# Designing a minibinder against a EutP/PduV family protein

A proline, the second of two in a row, sat in a loop at the centre of the binding site, with arginine-bearing helices on either side. It belonged to the target, a EutP/PduV family microcompartment system protein from Enterococcaceae. All structures and binding effects described here were computed, not measured.

Target sequence: MKRVILIGETGSGKTTLMQLLNEWEIKYHKTQQVYFTDNVIDTPGEFLENRFYYNALVSSAVGADCIALVQSITNRQNYFPPCFSSRFTKPMIGIITKTDLNYDQADLDLAEKRLRLAGAKKVFSLSTVNQEGVSALKNFLLTKDF

Starting binder, 67 residues: SKLEKIKKEIRDDFDKLIKNGGDEDEFLDFAKYFAKKYKDEDSDIIFEIYKLQNELSDEFLEILRNQ

Co-folded model of the target and the binder:
């Protein structure tokens, strides 16, 4: 199972996603009779909003197997610079949240393209409210394959 | 100011990239170049460079979408 660090702005739904994945991870480990410490690492959203924290993000990712950039479909601001993945030594994925809300295809396309320019190799779209799309992310996290 | 000179340099190179019909790989090389060139600057300057690069990413994507 992959250890993932979630990086995203305040209000991206990152904390709710972390809680959902942690609950699933606990249940999964109990069925495998193995318990690992926290495989989902949350970061304060202000780390992206404050210029002094960028190196702290890099340090926080050292213990992870992959980096997940989390962006709400409703957020119009781009927080992830192009080639953001070059700051990290681990593979990067993108997660678009709040897809249960109203959006058009252009919003989804823009969110995906921003994440890919930042260096995300895979992009998942999901809602933690109705859990649509969450199974694809869970399946990706169960293996060590990228 | 130092920051304004840096921003002008980045904008001018971006404008050349667009004029020459640069693709996504060339845009990413452009972004890497400036991130490396100014990696040792004051954190205020580095943050403003990232903000500019975010704005240029959106501009680049809009240009591609209209082609």
């Amino acid at each position: 199972m992959k250890r993932v660090i979630l990086i995203g702005e305040t209000g991206s739904g990152k904390t709710t996603l972390m809680q959902l994945l942690n609950e699933w991870e606990i249940k999964y480990h109990k069925t495998q009779q193995v318990y690992f410490t926290d495989n989902v690492i949350d970061t304060p959203g202000e780390f992206l909003e404050n210029r002094f924290y960028y190196n702290a993000l890099v340090s926080s990712a050292v213990g992870a197997d992959c980096i997940a950039l989390v962006q709400s479909i409703t957020n119009r601001q781009n927080y992830f610079p192009p080639c953001f993945s070059s700051r990290f030594t681990k593979p990067m994925i993108g997660i678009i949240t709040k897809t249960d809300l109203n959006y058009d295809q252009a919003d989804l396309d823009l969110a995906e393209k921003r994440l890919r320019l930042a260096g995300a190799k895979k992009v998942f779209s999901l809602s933690t409210v109705n859990q649509e799309g969450v199974s694809a992310l869970k399946n990706f996290l169960l293996t060590k394959d990228f | 100011s130092k920051l304004e000179k840096i921003k002008k340099e980045i904008r001018d190179d971006f404008d050349k990239l667009i004029k020459n019909g640069g693709d996504e790989d060339e845009f990413l090389d452009f972004a890497k170049y400036f991130a490396k060139k100014y990696k040792d600057e004051d954190s205020d300057i580095i943050f403003e460079i990232y903000k500019l690069q975010n704005e240029l990413s959106d501009e680049f994507l809009e240009i591609l979408r209209n082609q």

That proline, target Pro82, lay against binder Phe27, Ala31 and Gln53. The binder's second helix also covered target Cys83 and Leu117, while its third helix reached target Arg51, Arg87 and Arg114. Each step below altered the parent, meaning the best design up to that point.

## Step 1: E24V/Y50H/N54Y

E24V/Y50H/N54Y in the binder greatly weakened predicted binding. In the parent, Glu24 had touched target Leu117, Tyr50 had hydrogen-bonded to target Arg87, and Asn54 to the backbone of target Asn78. The variant could not be placed reliably, so its contacts offered no explanation, and the starting design remained the parent.

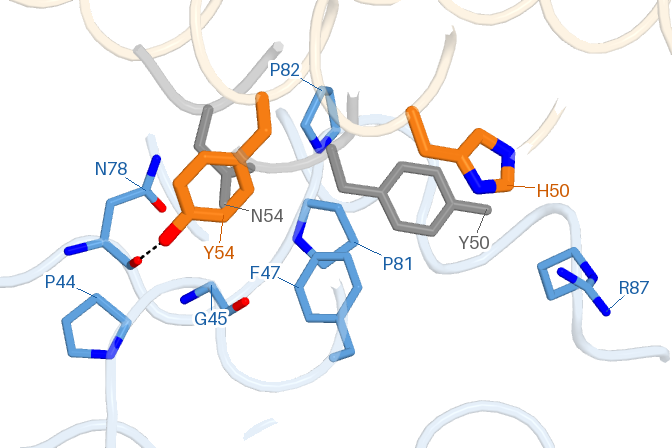
Binder N54Y and Y50H near target Asn78, Pro81 and Arg87, with old side chains gray, new ones orange and target residues blue. Throughout, dashed lines are the polar contacts of just the one model drawn; only those that persist from model to model count as bonds in the text.

## Step 2: S43D/N54M

For S43D/N54M, predicted affinity was higher than the parent's. Binder position 43 only grazed the target before and after. Binder Met54 made a backbone hydrogen bond to target Asn78 and lay along Asn78, Tyr79, Phe80 and Pro81, although binder Asp58 lost its hydrogen bond to that asparagine. A flexible, nonpolar methionine probably suited this ring-rich loop better than a short amide. Both substitutions were carried forward.

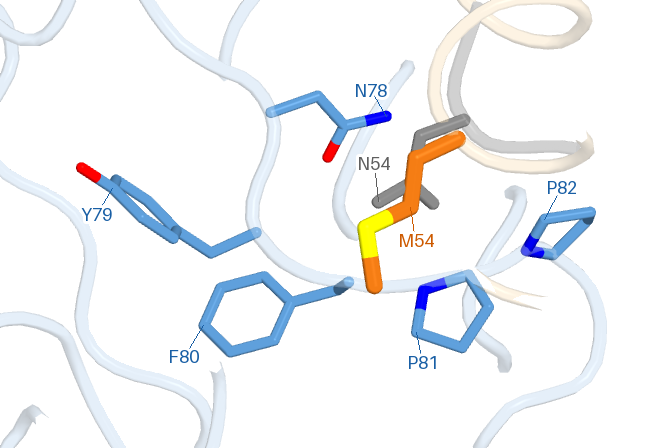
Binder N54M beside the target loop from Asn78 to Pro82.

## Step 3: K39A/D44S/E48G/Y50P

With K39A/D44S/E48G/Y50P, the binder was predicted to bind about as strongly as the parent. Binder positions 39 and 48 made no lasting contact either way. Its Ser44 gave up the salt bridge to target Arg51, and its Pro50 kept target Pro81 but lost Tyr54 and Arg87. A new salt bridge from binder Lys51 to target Glu49 may have compensated. The parent was retained.

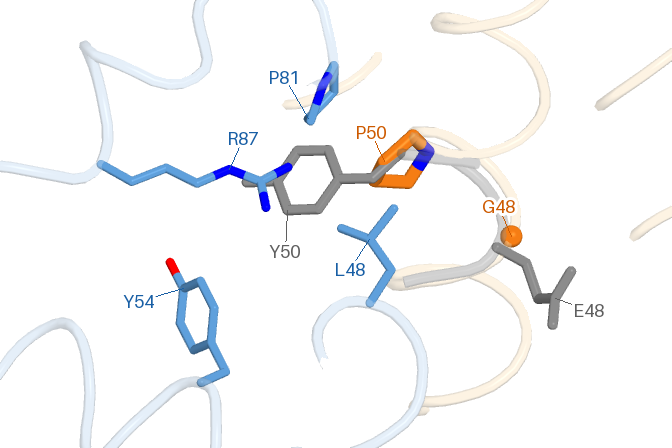
Binder Y50P and E48G with target Leu48, Tyr54, Pro81 and Arg87.

## Step 4: L28M/L61P

L28M/L61P sharply weakened modelled binding and was discarded. Both binder leucines had rested on target Leu117, and no dependable arrangement emerged without them. Proline lacks the backbone hydrogen that a helix needs, so it may have distorted the binder's third helix.

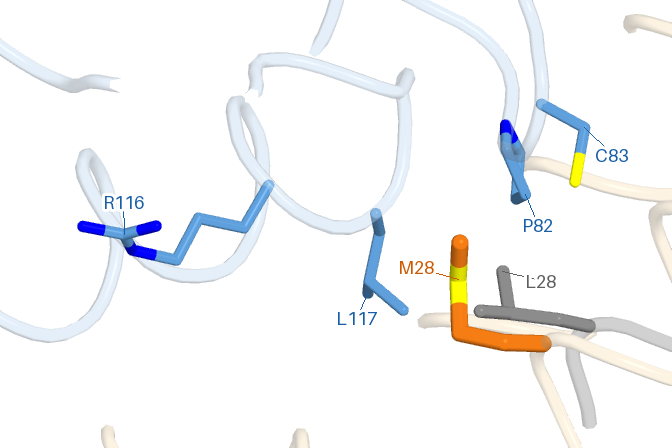
Binder L28M near target Pro82, Cys83 and Leu117.

## Step 5: L28M/D43W/F47H/M54E

The binder bearing L28M/D43W/F47H/M54E fell far below the parent in predicted binding. Its Met28 kept the leucine's partners, and its Trp43 spread over target residues 48 to 51 and Tyr54. However, binder His47 lost target Asn50 and Arg51, binder Glu54 lost target Asn78 and Tyr79, and binder Asp44 lost its salt bridge. Placing a charge against the largely nonpolar loop was plausibly costly. Nothing was kept.

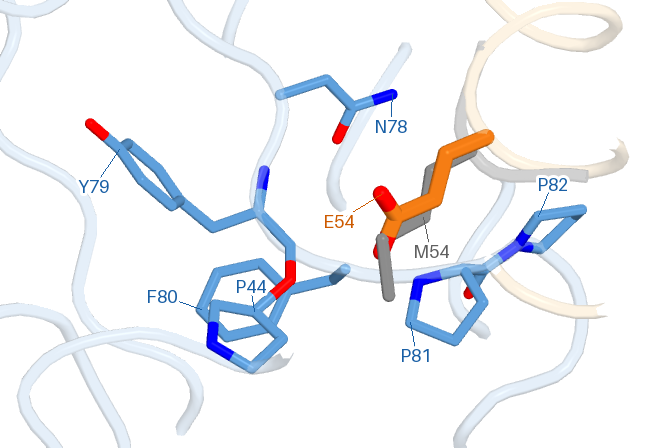
Binder M54E with target Asn78, Tyr79, Phe80 and Pro81.

## Step 6: D44S/Y50N/S57Q

Given D44S/Y50N/S57Q, the binder was expected to bind far worse, and the parent stood. Binder Ser44 lost target Arg51, as had been tolerated in step 3. Binder Asn50 still hydrogen-bonded to target Arg87 but exchanged Tyr54 and Pro81 for Leu48. Binder Gln57 pressed against target Pro82 and Leu117, while binder Glu24, Lys32 and Leu61 each lost a contact, suggesting that the helices had shifted.

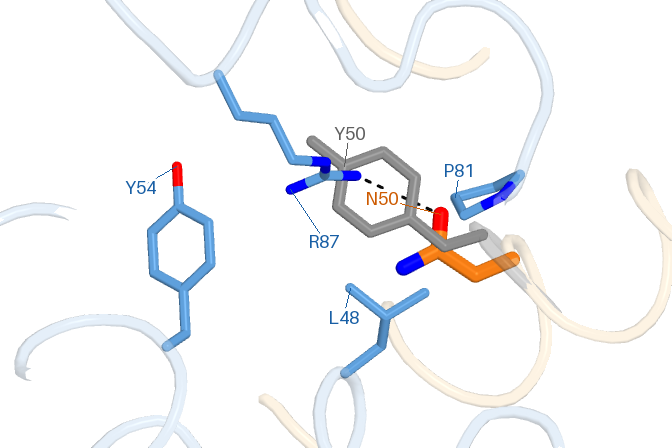
Binder Y50N among target Leu48, Tyr54, Pro81 and Arg87.

## Step 7: F47R/D58S/L61D

Introducing F47R/D58S/L61D greatly reduced predicted binding. Binder Arg47 brought a positive charge close to target Arg51, and binder Ser58 lost the salt bridge to target Arg114. Binder Asp61 paired with target Lys113 but surrendered the leucine's packing against Lys113, Arg114 and Leu117. Repulsion and lost nonpolar contact probably outweighed the gains, and the variant was dropped.

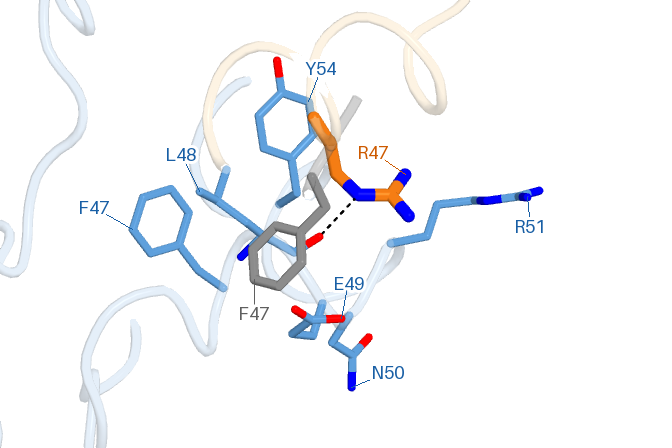
Binder F47R near target Leu48, Arg51 and Tyr54.

## Step 8: L28F/A31Y/F47K

For L28F/A31Y/F47K, computed affinity was far lower than that of the parent, which was kept. No trustworthy complex was obtained. Binder Ala31 had fitted against target Pro82, where tyrosine may have been too bulky, and binder Lys47 may have repelled target Arg51, but both ideas remained conjecture.

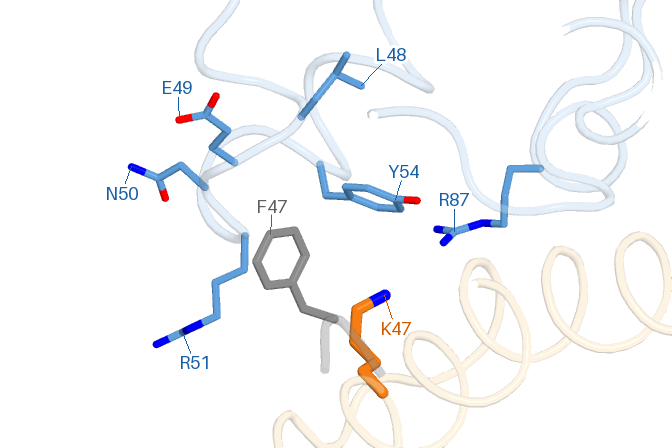
Binder F47K, overlaid on the parent's pose, near target Glu49, Asn50 and Arg51.

## Step 9: L28Y/D58W/L61E

With L28Y/D58W/L61E, the binder was predicted to bind much more weakly than the parent. Binder Tyr28 retained target Cys83 and Leu117, while binder Trp58 left target Arg114 for Pro44, Gln77 and Asn78. Binder Glu61 took over the bridge to Arg114 but lost the leucine's packing. Preserving a charge pair was apparently insufficient, and the variant was set aside.

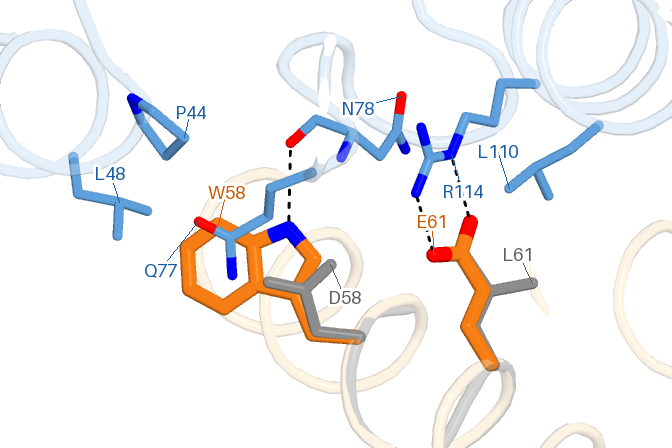
Binder L61E and D58W near target Pro44, Gln77, Asn78 and Arg114, with the parent overlaid on the new pose.

## Step 10: A35Q/F47A/L64E

A35Q/F47A/L64E strengthened predicted binding. Binder Gln35 hydrogen-bonded to the backbone of target Pro82, which an alanine side chain could not do. Binder Ala47 kept only target Glu49, and binder position 64 stayed clear of the interface. Elsewhere, binder Asp43 bonded to the backbone of target Arg51 and binder Lys51 paired with target Glu49, while binder Asp44 lost its salt bridge. The new polar contacts may have repaid the lost packing. All three substitutions entered the parent.

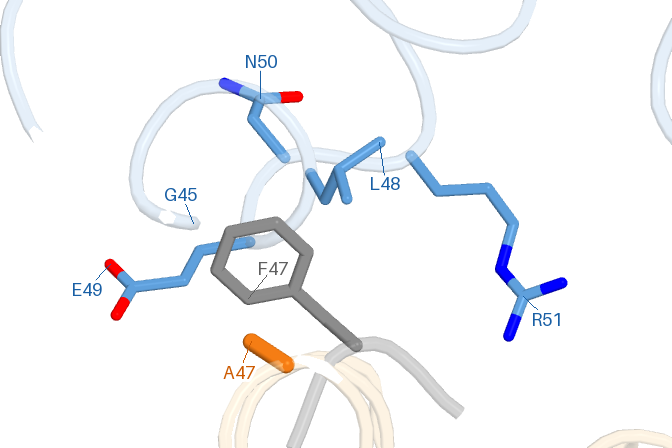
Binder F47A beside target Glu49, Asn50 and Arg51.

## Step 11: I46K/D58I

The binder bearing I46K/D58I underperformed the parent by a wide margin in the predictions and was rejected. Binder position 46 went from brushing target Arg51 to no lasting contact. Binder Ile58 touched target Asn78 but could not pair with Arg114. That lost salt bridge was a likely cause, though binder Asp43 also lost its bond to the target backbone.

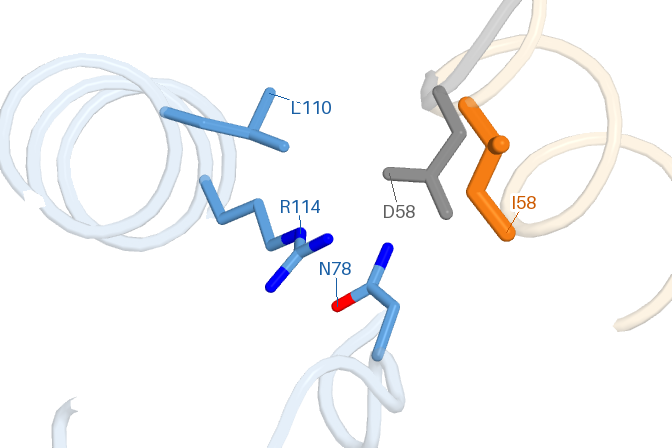
Binder D58I with target Asn78, Leu110 and Arg114.

## Step 12: K2R/E4D/A47F/Y50D

Given K2R/E4D/A47F/Y50D, the binder was expected to bind better. Its positions 2 and 4 had no persistent target contact. The restored binder Phe47 extended from target Glu49 across Asn50, Arg51 and Tyr54. Binder Asp50 replaced the tyrosine's hydrogen bond to target Arg87 with a salt bridge, hydrogen-bonded to target Tyr54 and still touched Pro81. Charge pairing and aromatic packing may both have helped, and all four substitutions were carried forward.

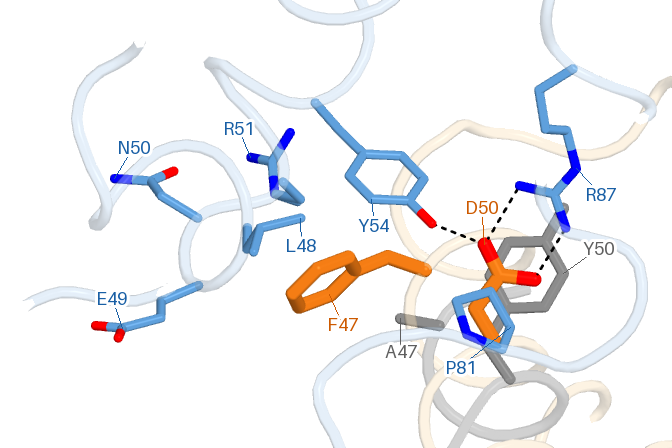
Binder Y50D and A47F with target Arg51, Tyr54, Pro81 and Arg87.

## Step 13: K32Y/M54L/L61D

K32Y/M54L/L61D in the binder severely weakened computed binding. Binder Tyr32 still touched target Cys83, but binder Leu54 lost target Phe80 and the hydrogen bond to Asn78. Binder Asp61 again traded broad packing for a salt bridge with target Lys113, and binder Phe27 and Leu28 each lost a contact. Thinner nonpolar coverage was the probable cost, and the parent stood.

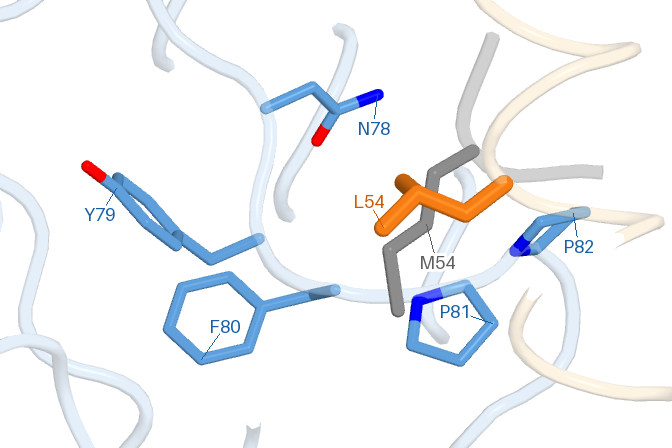
Binder M54L along target residues Asn78 to Pro82.

## Step 14: D44E/L61K

For D44E/L61K, predicted affinity was far lower than the parent's. Binder Glu44 preserved the salt bridge to target Arg51. Binder Lys61 kept much of the leucine's packing but set a positive charge beside target Arg114, making it the likelier culprit. Binder Phe27 also lost target Leu117. Neither substitution was kept.

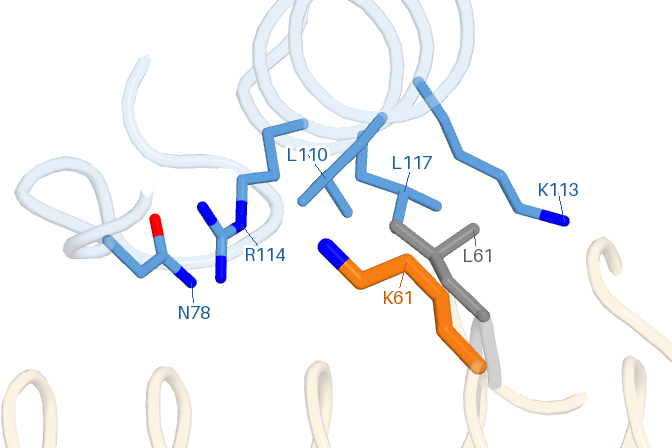
Binder L61K among target Leu110, Lys113, Arg114 and Leu117.

## Step 15: L28F/K32I/D50N/D58E

With L28F/K32I/D50N/D58E, the binder was modelled as binding far more weakly, so the parent remained. The variant sat differently on the target. Binder Phe28 and Ile32 left target Cys83 for the surface around Pro81, binder Asn50 left target Arg87 for Tyr79, and binder Glu58 paired with target Lys113 instead of Arg114. So broad a rearrangement could not be traced to one substitution.

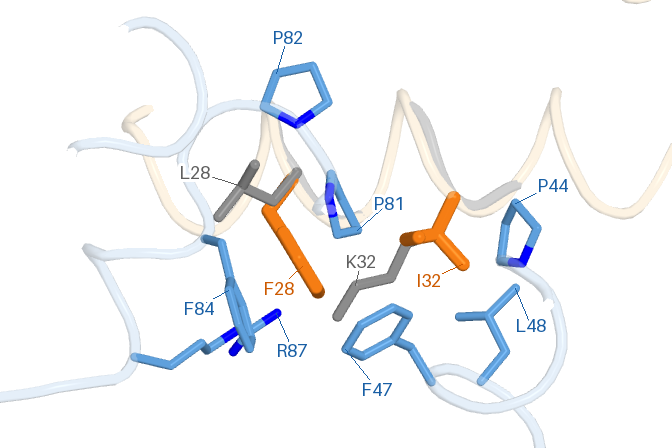
Binder L28F and K32I near target Leu48, Pro81, Phe84 and Arg87, with the parent overlaid on the new pose.

## Step 16: K32I/Q35E/D50T/S57W

K32I/Q35E/D50T/S57W greatly weakened predicted binding and was discarded. Its placement was too uncertain to reveal contacts. Chemically, binder Glu35 lacked glutamine's hydrogen-bond donor for the backbone of target Pro82, and binder Thr50 lacked a charge for target Arg87, so either might have contributed.

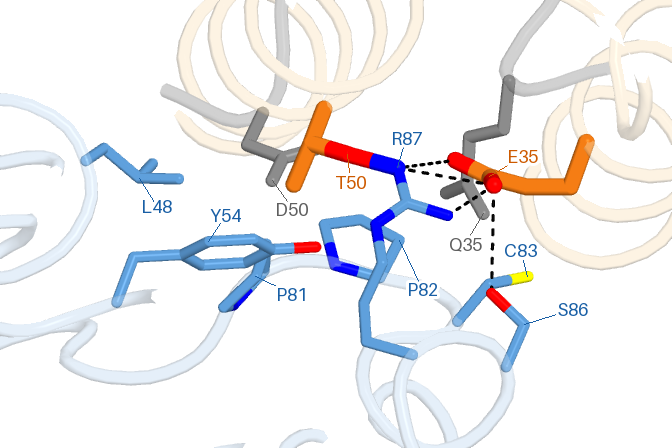
Binder D50T and Q35E with target Tyr54, Pro82 and Arg87.

## The resulting design: K2R/E4D/A35Q/S43D/Y50D/N54M/L64E

The best design came from step 12 and was predicted to bind far better than the starting binder.

Final sequence: SRLDKIKKEIRDDFDKLIKNGGDEDEFLDFAKYFQKKYKDEDDDIIFEIDKLQMELSDEFLEIERNQ

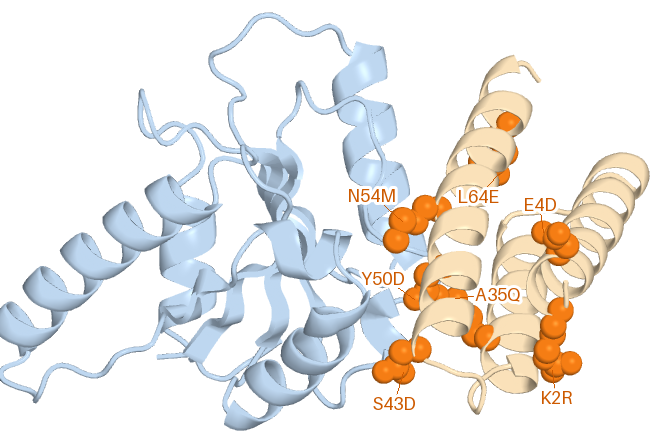
The final complex, with the target pale blue, the binder pale orange and side chains that differ from the start as orange spheres.

## What the predictions favored

The predictions favored a nonpolar centre. Binder Phe27, Leu28 and a small Ala31 covered target Pro82, Cys83 and Leu117, binder Met54 followed the target loop from Asn78 to Pro81, and binder Leu61 lay among target Leu110, Lys113, Arg114 and Leu117.

Around it, they favored acids facing arginines: binder Asp58 with target Arg114, binder Asp50 with target Arg87 and, more dispensably, binder Asp44 with target Arg51. Binder Gln35 offered a donor to the target backbone, and binder Phe47 added aromatic packing, although alanine there appeared in one improved design.

The changes to avoid in the binder were charge or proline at 61, replacement of Asp58 or Leu28, positive charge at 47 and larger residues at 57. Every variant carrying one was predicted to bind far worse, though each came with other substitutions, so the individual effects remained inferences.